A Nanobody on an Arginine-Rich Helical Surface

Arginine is the residue that gives this site its character: several arginines stand on or beside the helices that the binder covers, with a few acidic and greasy side chains between them. The target is a helix-turn-helix transcriptional regulator from Streptomyces, a class of protein best known for binding DNA. The binder is a nanobody, a single antibody domain that makes contact mainly through three loops, CDR1 to CDR3. Structures and outcomes here are all computed, not measured, so whether any of these designs binds is unknown.

Target sequence: MPPVRTSNNRTLRDIAGEAREVIERGVEDPDISPVLIARTLGISVRTLHRSFSTTGESVMALVRRRRLQKAHEDLVQSGDIAKVSEIAARWLFSDASHFIRNFKSIYGATPAAYLRSLKNTRDS
Starting nanobody: DVQLQESGGGLVQAGGSLRLSCAASGSVSSLYLMGWWRQAPGKEREFVARILKNGSIFLADSVKGRFTISIDSAENTLALQMNRLKPEDTAVYYCFAFDSRQYWGQGTQVTVSS

A model of the two together, with the target as the first chain:
Amino acid sequence: MPPVRTSNNRTLRDIAGEAREVIERGVEDPDISPVLIARTLGISVRTLHRSFSTTGESVMALVRRRRLQKAHEDLVQSGDIAKVSEIAARWLFSDASHFIRNFKSIYGATPAAYLRSLKNTRDS
Amino acid sequence: DVQLQESGGGLVQAGGSLRLSCAASGSVSSLYLMGWWRQAPGKEREFVARILKNGSIFLADSVKGRFTISIDSAENTLALQMNRLKPEDTAVYYCFAFDSRQYWGQGTQVTVSS
Repeated sequence: MPPVRTSNNRTLRDIAGEAREVIERGVEDPDISPVLIARTLGISVRTLHRSFSTTGESVMALVRRRRLQKAHEDLVQSGDIAKVSEIAARWLFSDASHFIRNFKSIYGATPAAYLRSLKNTRDS
Repeated sequence: DVQLQESGGGLVQAGGSLRLSCAASGSVSSLYLMGWWRQAPGKEREFVARILKNGSIFLADSVKGRFTISIDSAENTLALQMNRLKPEDTAVYYCFAFDSRQYWGQGTQVTVSS
């Protein structure tokens, strides 16, 4: 395997992509932070924040959004509104009410209404 | 879990070479990244080099052109070839890995005498 020294340049876009992968893999880690992400990648926290400066979203906002997307996937796969508290806890929301508000903010409906909407679409 | 064990440290004269190895064991198939960090006495731990699962390599400016990082997937062994060593490279070298958590080795001492 040839050495890759000629490609040792790292743009802010490259760093943002690497940070997204670290976030994706560490999304269940309750201790995830900009410091931890920067350390994993071998960069300063300042460089990490700069890599996100044009994305419209902070590092921790992305973490929260990815957690919500994972919870959404779990909810859809289960199809069971009774699992909302369990799903919220798995993805590190402080309680079910907090999860429901964030879910509604992103998906436009409460988890219950969202699941009813999906069931009606499938049956149609 | 992943366990990391470094080897290959030692004493070398300035201008010399050393090759560090890091054997990874446990749940190694999902590792995204492996790399090397170092810490000199009285200083903060600093990044040296890392390699991603897709083979992408990044080195710190201070070691570029002198150090080479590689991985032997058959033996799950990360290597750091260190050439043209300087007294400033004297440090404890830590193997580092990440999948969903950070893993650190116990470190191996490298001492470069003038």

Both chains are numbered sequentially from their first residue. In the starting model, the target's Arg25 lies near the binder's Ser30, Tyr32 and Phe98. The binder's Arg50 forms a salt bridge with the target's Glu18, and its CDR3 residues Phe96, Phe98 and Gln102 cover Thr40 and its neighbors. Each candidate below is compared with the parent, the best design so far.

1. The first candidate carries p.Phe96His in CDR3. It ranks lower than the parent. In the parent, Phe96 packs against the target's Thr40; with His96 the model settles on no reliable placement, so no replacement contact can be read. Histidine is aromatic too, but smaller and more polar, which may suit this packing position less well. The parent stays as it was.

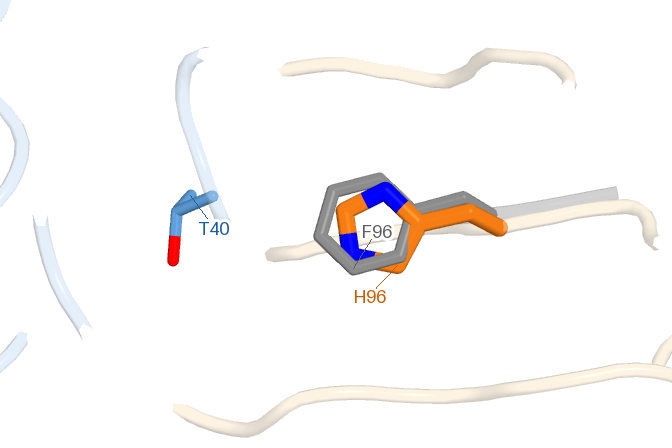
Close-up of p.Phe96His with the target's Thr40; the old side chain is gray, the new one orange and the target blue. Only one of the repeated predictions is pictured each time, with dashes for its possible hydrogen bonds; the discussion ignores those that don't recur across predictions.

2. Next comes p.Phe58Ile, at the edge of CDR2. The candidate ranks level with the parent. Phe58 lies against the target's Arg10, whereas Ile58 holds no lasting contact with the target. Since losing the aromatic ring costs almost nothing in the prediction, the Arg10 contact probably contributes little. The swap is not kept.

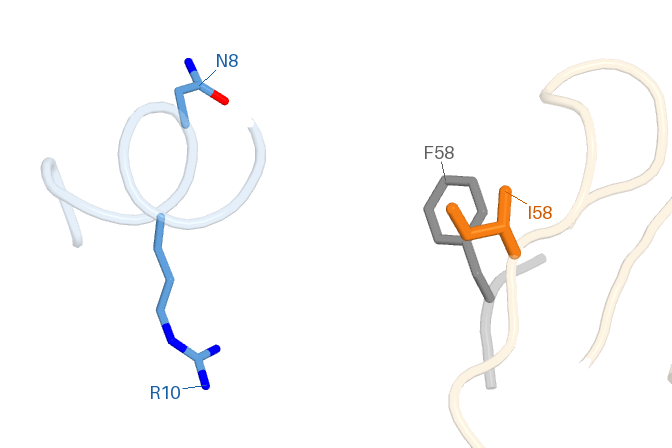
Close-up of p.Phe58Ile with the target's Asn8 and Arg10.

3. In CDR1, the swap is p.Ser30Met. Predicted affinity is essentially unchanged. The backbone of Ser30 hydrogen-bonds to the target's Arg25, while Met30 makes only marginal contact with that residue. Elsewhere, the binder's Asp99 now forms a salt bridge with Arg25. That gain of paired charges may offset the lost hydrogen bond. The parent is retained.

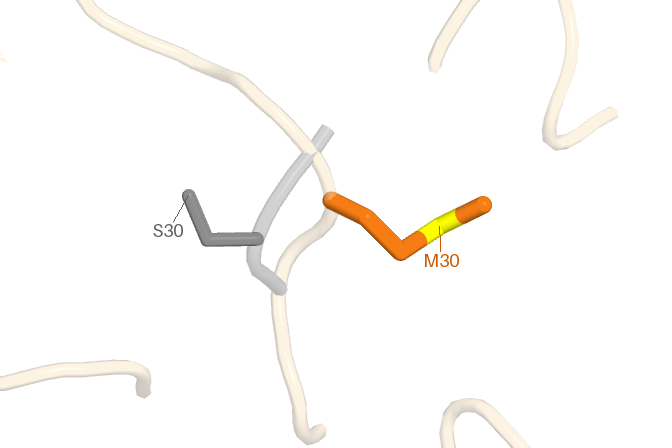
Close-up of p.Ser30Met, with no target residue close enough to be drawn.

4. This candidate tests p.Asp99Trp, in CDR3. It ranks far lower. Asp99 has only a slight contact with the target's Arg25 in the parent, and the model finds no dependable position for Trp99. With so little contact to lose, the drop more likely reflects the difficulty of housing a very large aromatic side chain here. Asp99 remains.

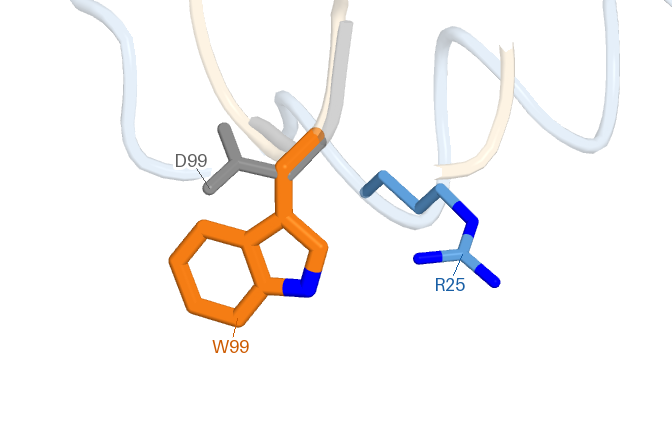
Close-up of p.Asp99Trp with the target's Arg25.

5. Further along CDR3, the swap is p.Gln102Ala. The candidate falls below its parent in the ranking. Gln102 does two jobs: it packs on the target's Leu36 and hydrogen-bonds to Thr40. Ala102 has no trustworthy modelled placement. Its short, nonpolar side chain cannot make a hydrogen bond, which plausibly explains at least part of the loss. Gln102 stays in the parent.

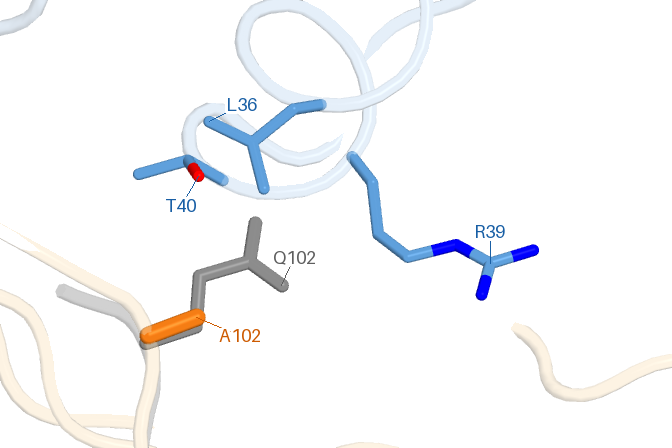
Close-up of p.Gln102Ala with the target's Leu36, Arg39 and Thr40.

6. Back in CDR2, the candidate carries p.Leu59Met. Its rank is about the same as the parent's. The backbone of Leu59 hydrogen-bonds to the target's Asn8, and the residue packs there as well; Met59 keeps neither contact. The pose shifts, and the binder's Arg50 and Phe58 both move away from the target's Arg10. All this changes with little predicted effect, which suggests that contacts around Asn8 and Arg10 are peripheral. The swap is set aside.

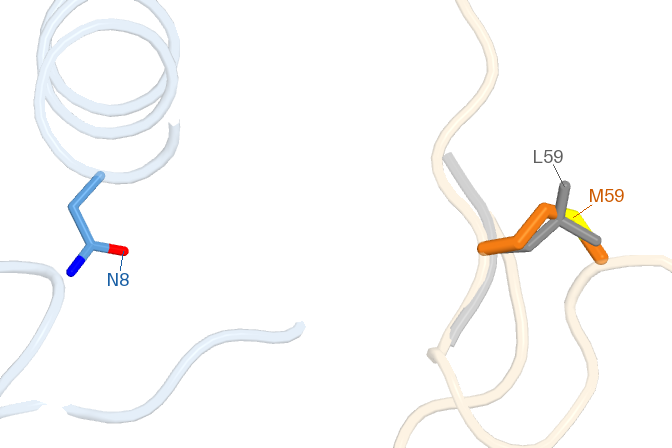
Close-up of p.Leu59Met with the target's Asn8.

7. Position 102 is changed again, this time by p.Gln102Glu. The candidate ranks higher and becomes the new parent. Glu102 still packs on the target's Leu36, but a salt bridge with Arg39 takes the place of the hydrogen bond to Thr40. The binder's Asp99 also gains a salt bridge with Arg25, while Phe98 gives up its packing on Arg25. A negative charge facing the positive Arg39 is a likely source of the benefit.

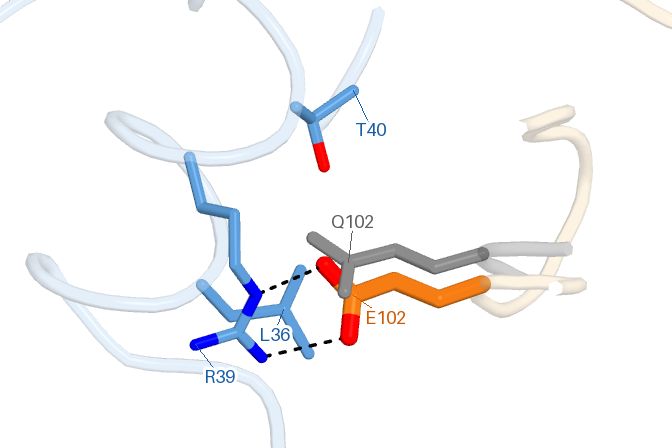
Close-up of p.Gln102Glu with the target's Leu36, Arg39 and Thr40.

8. With Glu102 now in place, the swap is p.Phe98Asn, in the middle of CDR3. Predicted affinity falls steeply. Phe98 packs on the target's Val22 and Thr40, but Asn98 cannot be placed with confidence. Asparagine is smaller, polar and not aromatic, so it probably cannot fill the space that the phenyl ring covers. Phe98 is kept.

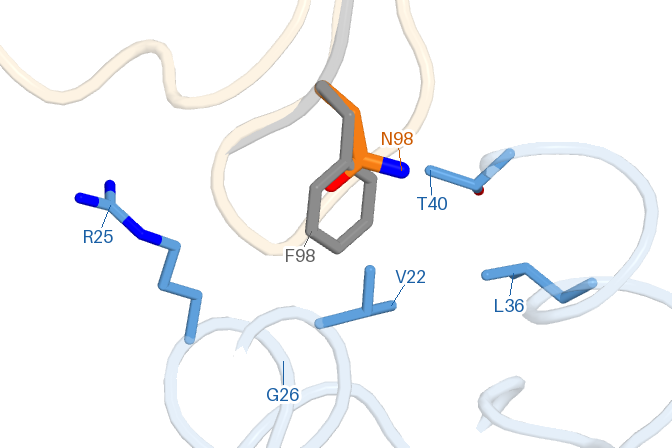
Close-up of p.Phe98Asn, laid onto the earlier design's pose, with the target's Val22, Arg25, Gly26, Leu36 and Thr40.

9. Here p.Glu102Phe replaces the recently introduced glutamate. The candidate ranks far below the parent. Glu102 combines packing on the target's Leu36 with a salt bridge to Arg39, and no reliable pose emerges for Phe102. Phenylalanine offers a greasy surface but no charge to pair with Arg39, a probable reason for the fall. Glu102 is carried forward.

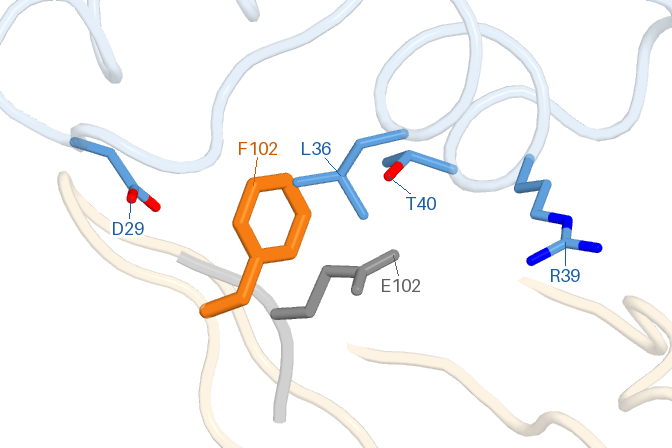
Close-up of p.Glu102Phe with the target's Asp29, Leu36, Arg39 and Thr40.

10. Position 99 returns with p.Asp99Gly. The candidate ranks higher than the parent and replaces it, so Gly99 now joins Glu102. In the contacts, Asp99 gives up a salt bridge with the target's Arg25, and Gly99 only grazes that residue. Losing paired charges would not be expected to help, and the contacts do not explain the gain.

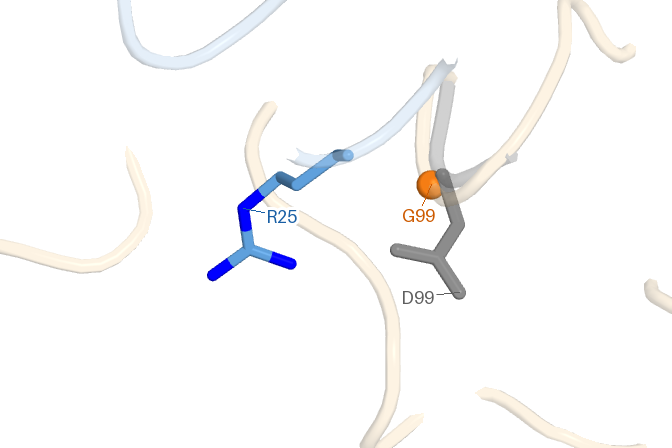
Close-up of p.Asp99Gly with the target's Arg25.

11. In CDR2, this candidate has p.Arg50Met. It ranks far lower. Arg50 forms a salt bridge with the target's Glu18, though it also sits near the like-charged Arg10. Met50 has no confidently modelled position. Methionine is uncharged and cannot pair with Glu18, which may account for much of the loss. Arg50 stays.

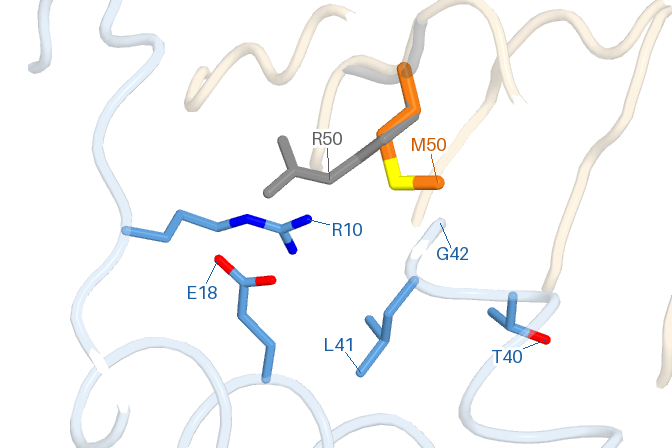
Close-up of p.Arg50Met, laid onto the earlier design's pose, with the target's Arg10, Glu18, Thr40, Leu41 and Gly42.

12. The same position is tested with p.Arg50Trp. Again predicted affinity drops sharply against the parent. The contacts at stake are the same: the salt bridge to the target's Glu18 and the proximity to Arg10. Trp50, like the methionine before it, gets no dependable placement. Tryptophan is large and aromatic but also lacks the positive charge, so the result is consistent with a need for charge here. The parent is unchanged.

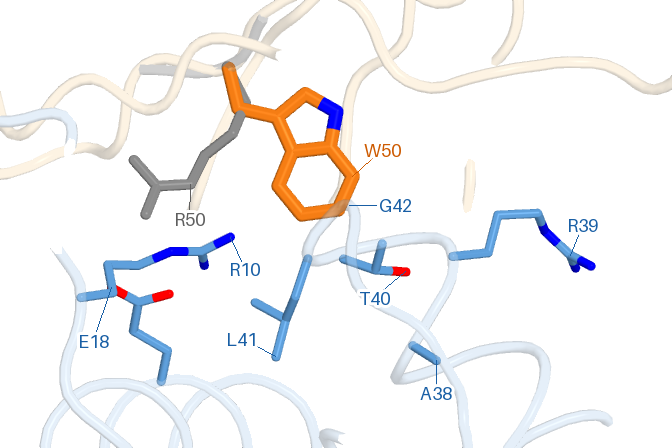
Close-up of p.Arg50Trp, laid onto the earlier design's pose, with the target's Arg10, Glu18, Ala38, Arg39, Thr40, Leu41 and Gly42.

13. The CDR1 swap p.Leu33Met exchanges one nonpolar side chain for another. The candidate ranks far lower than the parent. Leu33 packs on the target's Thr40, while the model gives Met33 no clear position. The two side chains are alike in polarity and similar in size, so the recorded contact does not explain so large a fall. Leu33 remains.

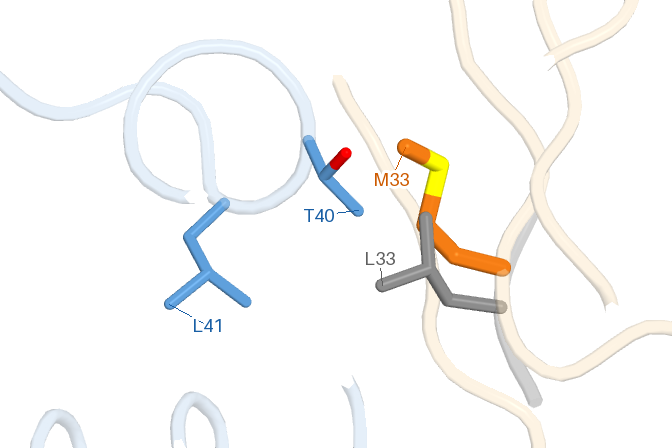
Close-up of p.Leu33Met with the target's Thr40 and Leu41.

14. In CDR2, p.Ser56Thr adds one methyl group. The ranking barely moves. Neither Ser56 nor Thr56 holds a steady contact with the target, so a small change here has little at the interface to disturb. Ser56 is kept.

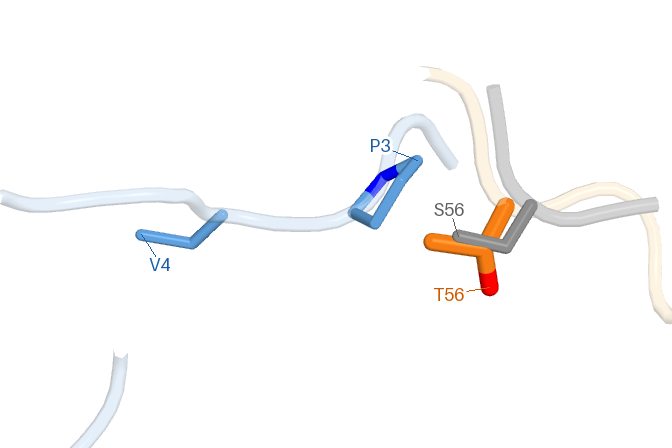
Close-up of p.Ser56Thr with the target's Pro3 and Val4.

15. Position 58 comes up once more, now as p.Phe58Leu. The candidate ranks higher and is the new parent, carrying Leu58, Gly99 and Glu102. Phe58 packs on the target's Asn8 and Arg10; Leu58 leaves both and only lightly meets Leu41 and Gly42. Such slight contacts do not account for the gain, although the result agrees with the earlier sign that an aromatic ring is not needed here.

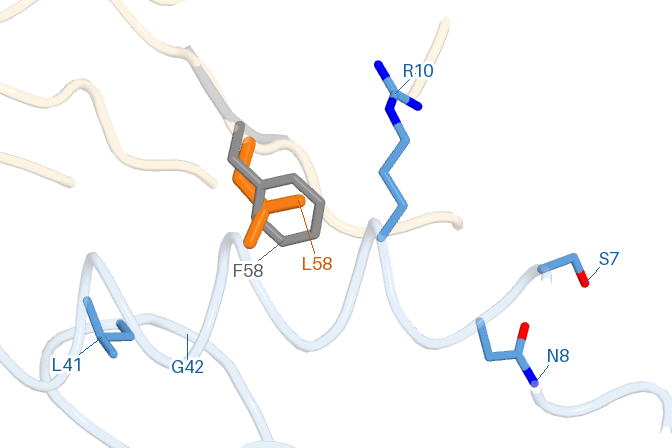
Close-up of p.Phe58Leu with the target's Ser7, Asn8, Arg10, Leu41 and Gly42.

16. The swap p.Tyr32Asp falls in CDR1. This candidate ranks far lower. Tyr32 packs across the target's Glu21, Val22 and Arg25, but Asp32 has no reliable pose. Aspartate loses the broad aromatic ring and brings a negative charge toward Glu21, a plausible cause of the drop despite Arg25 nearby. Tyr32 is retained.

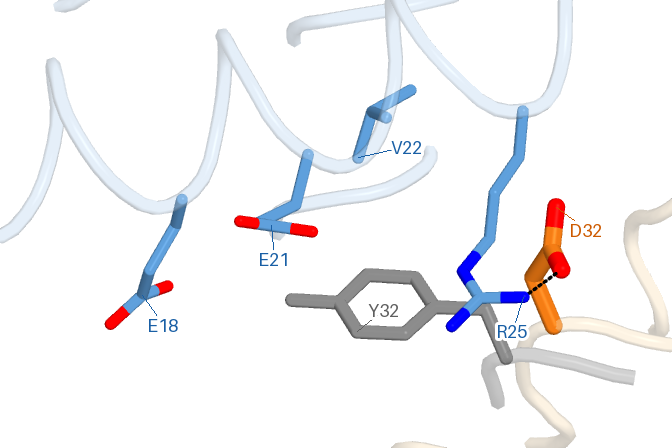
Close-up of p.Tyr32Asp with the target's Glu18, Glu21, Val22 and Arg25.

The overall best design is therefore the parent that entered the last comparison: the starting nanobody with p.Phe58Leu/p.Asp99Gly/p.Gln102Glu. It ranks far higher than the start, and its modelled interface is held with moderate confidence.

Final nanobody: DVQLQESGGGLVQAGGSLRLSCAASGSVSSLYLMGWWRQAPGKEREFVARILKNGSILLADSVKGRFTISIDSAENTLALQMNRLKPEDTAVYYCFAFGSREYWGQGTQVTVSS

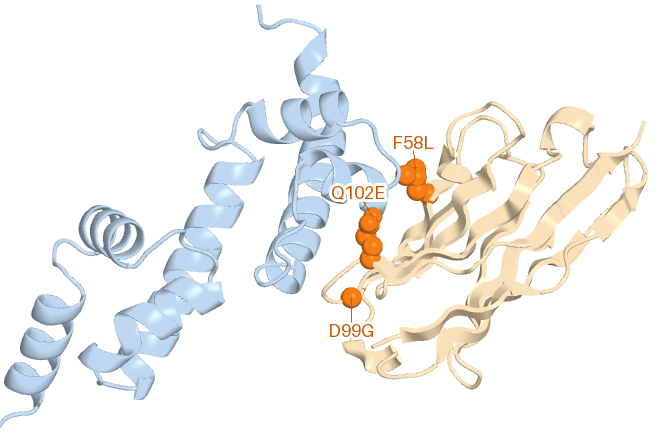
The whole final complex, with the target pale blue, the binder pale orange and the side chains that differ from the start shown as orange spheres.

What does this target want from a binder? The predictions favor matching its charges at two places: a positive side chain at position 50 to face Glu18, and a negative one at 102 to face Arg39 while still packing on Leu36. Between them, they favor aromatic residues: Tyr32 over Glu21, Val22 and Arg25, Phe98 over Val22 and Thr40, and Phe96 on Thr40. Leu33 also appears important, for reasons the contacts leave open.

Position 99 favors something small. Glycine ranks above aspartate and tryptophan far below it, so a salt bridge to Arg25 is not worth preserving there for its own sake. Position 58 accepts aliphatic side chains; leucine brought a gain and isoleucine no change, but they were tried in different parents and are not a direct comparison. Single swaps at 30, 56 and 59 made little difference. The changes to avoid are uncharged residues at 50, alanine or phenylalanine at 102, a bulky aromatic at 99, and small polar or acidic replacements for the aromatic residues at 98 and 32.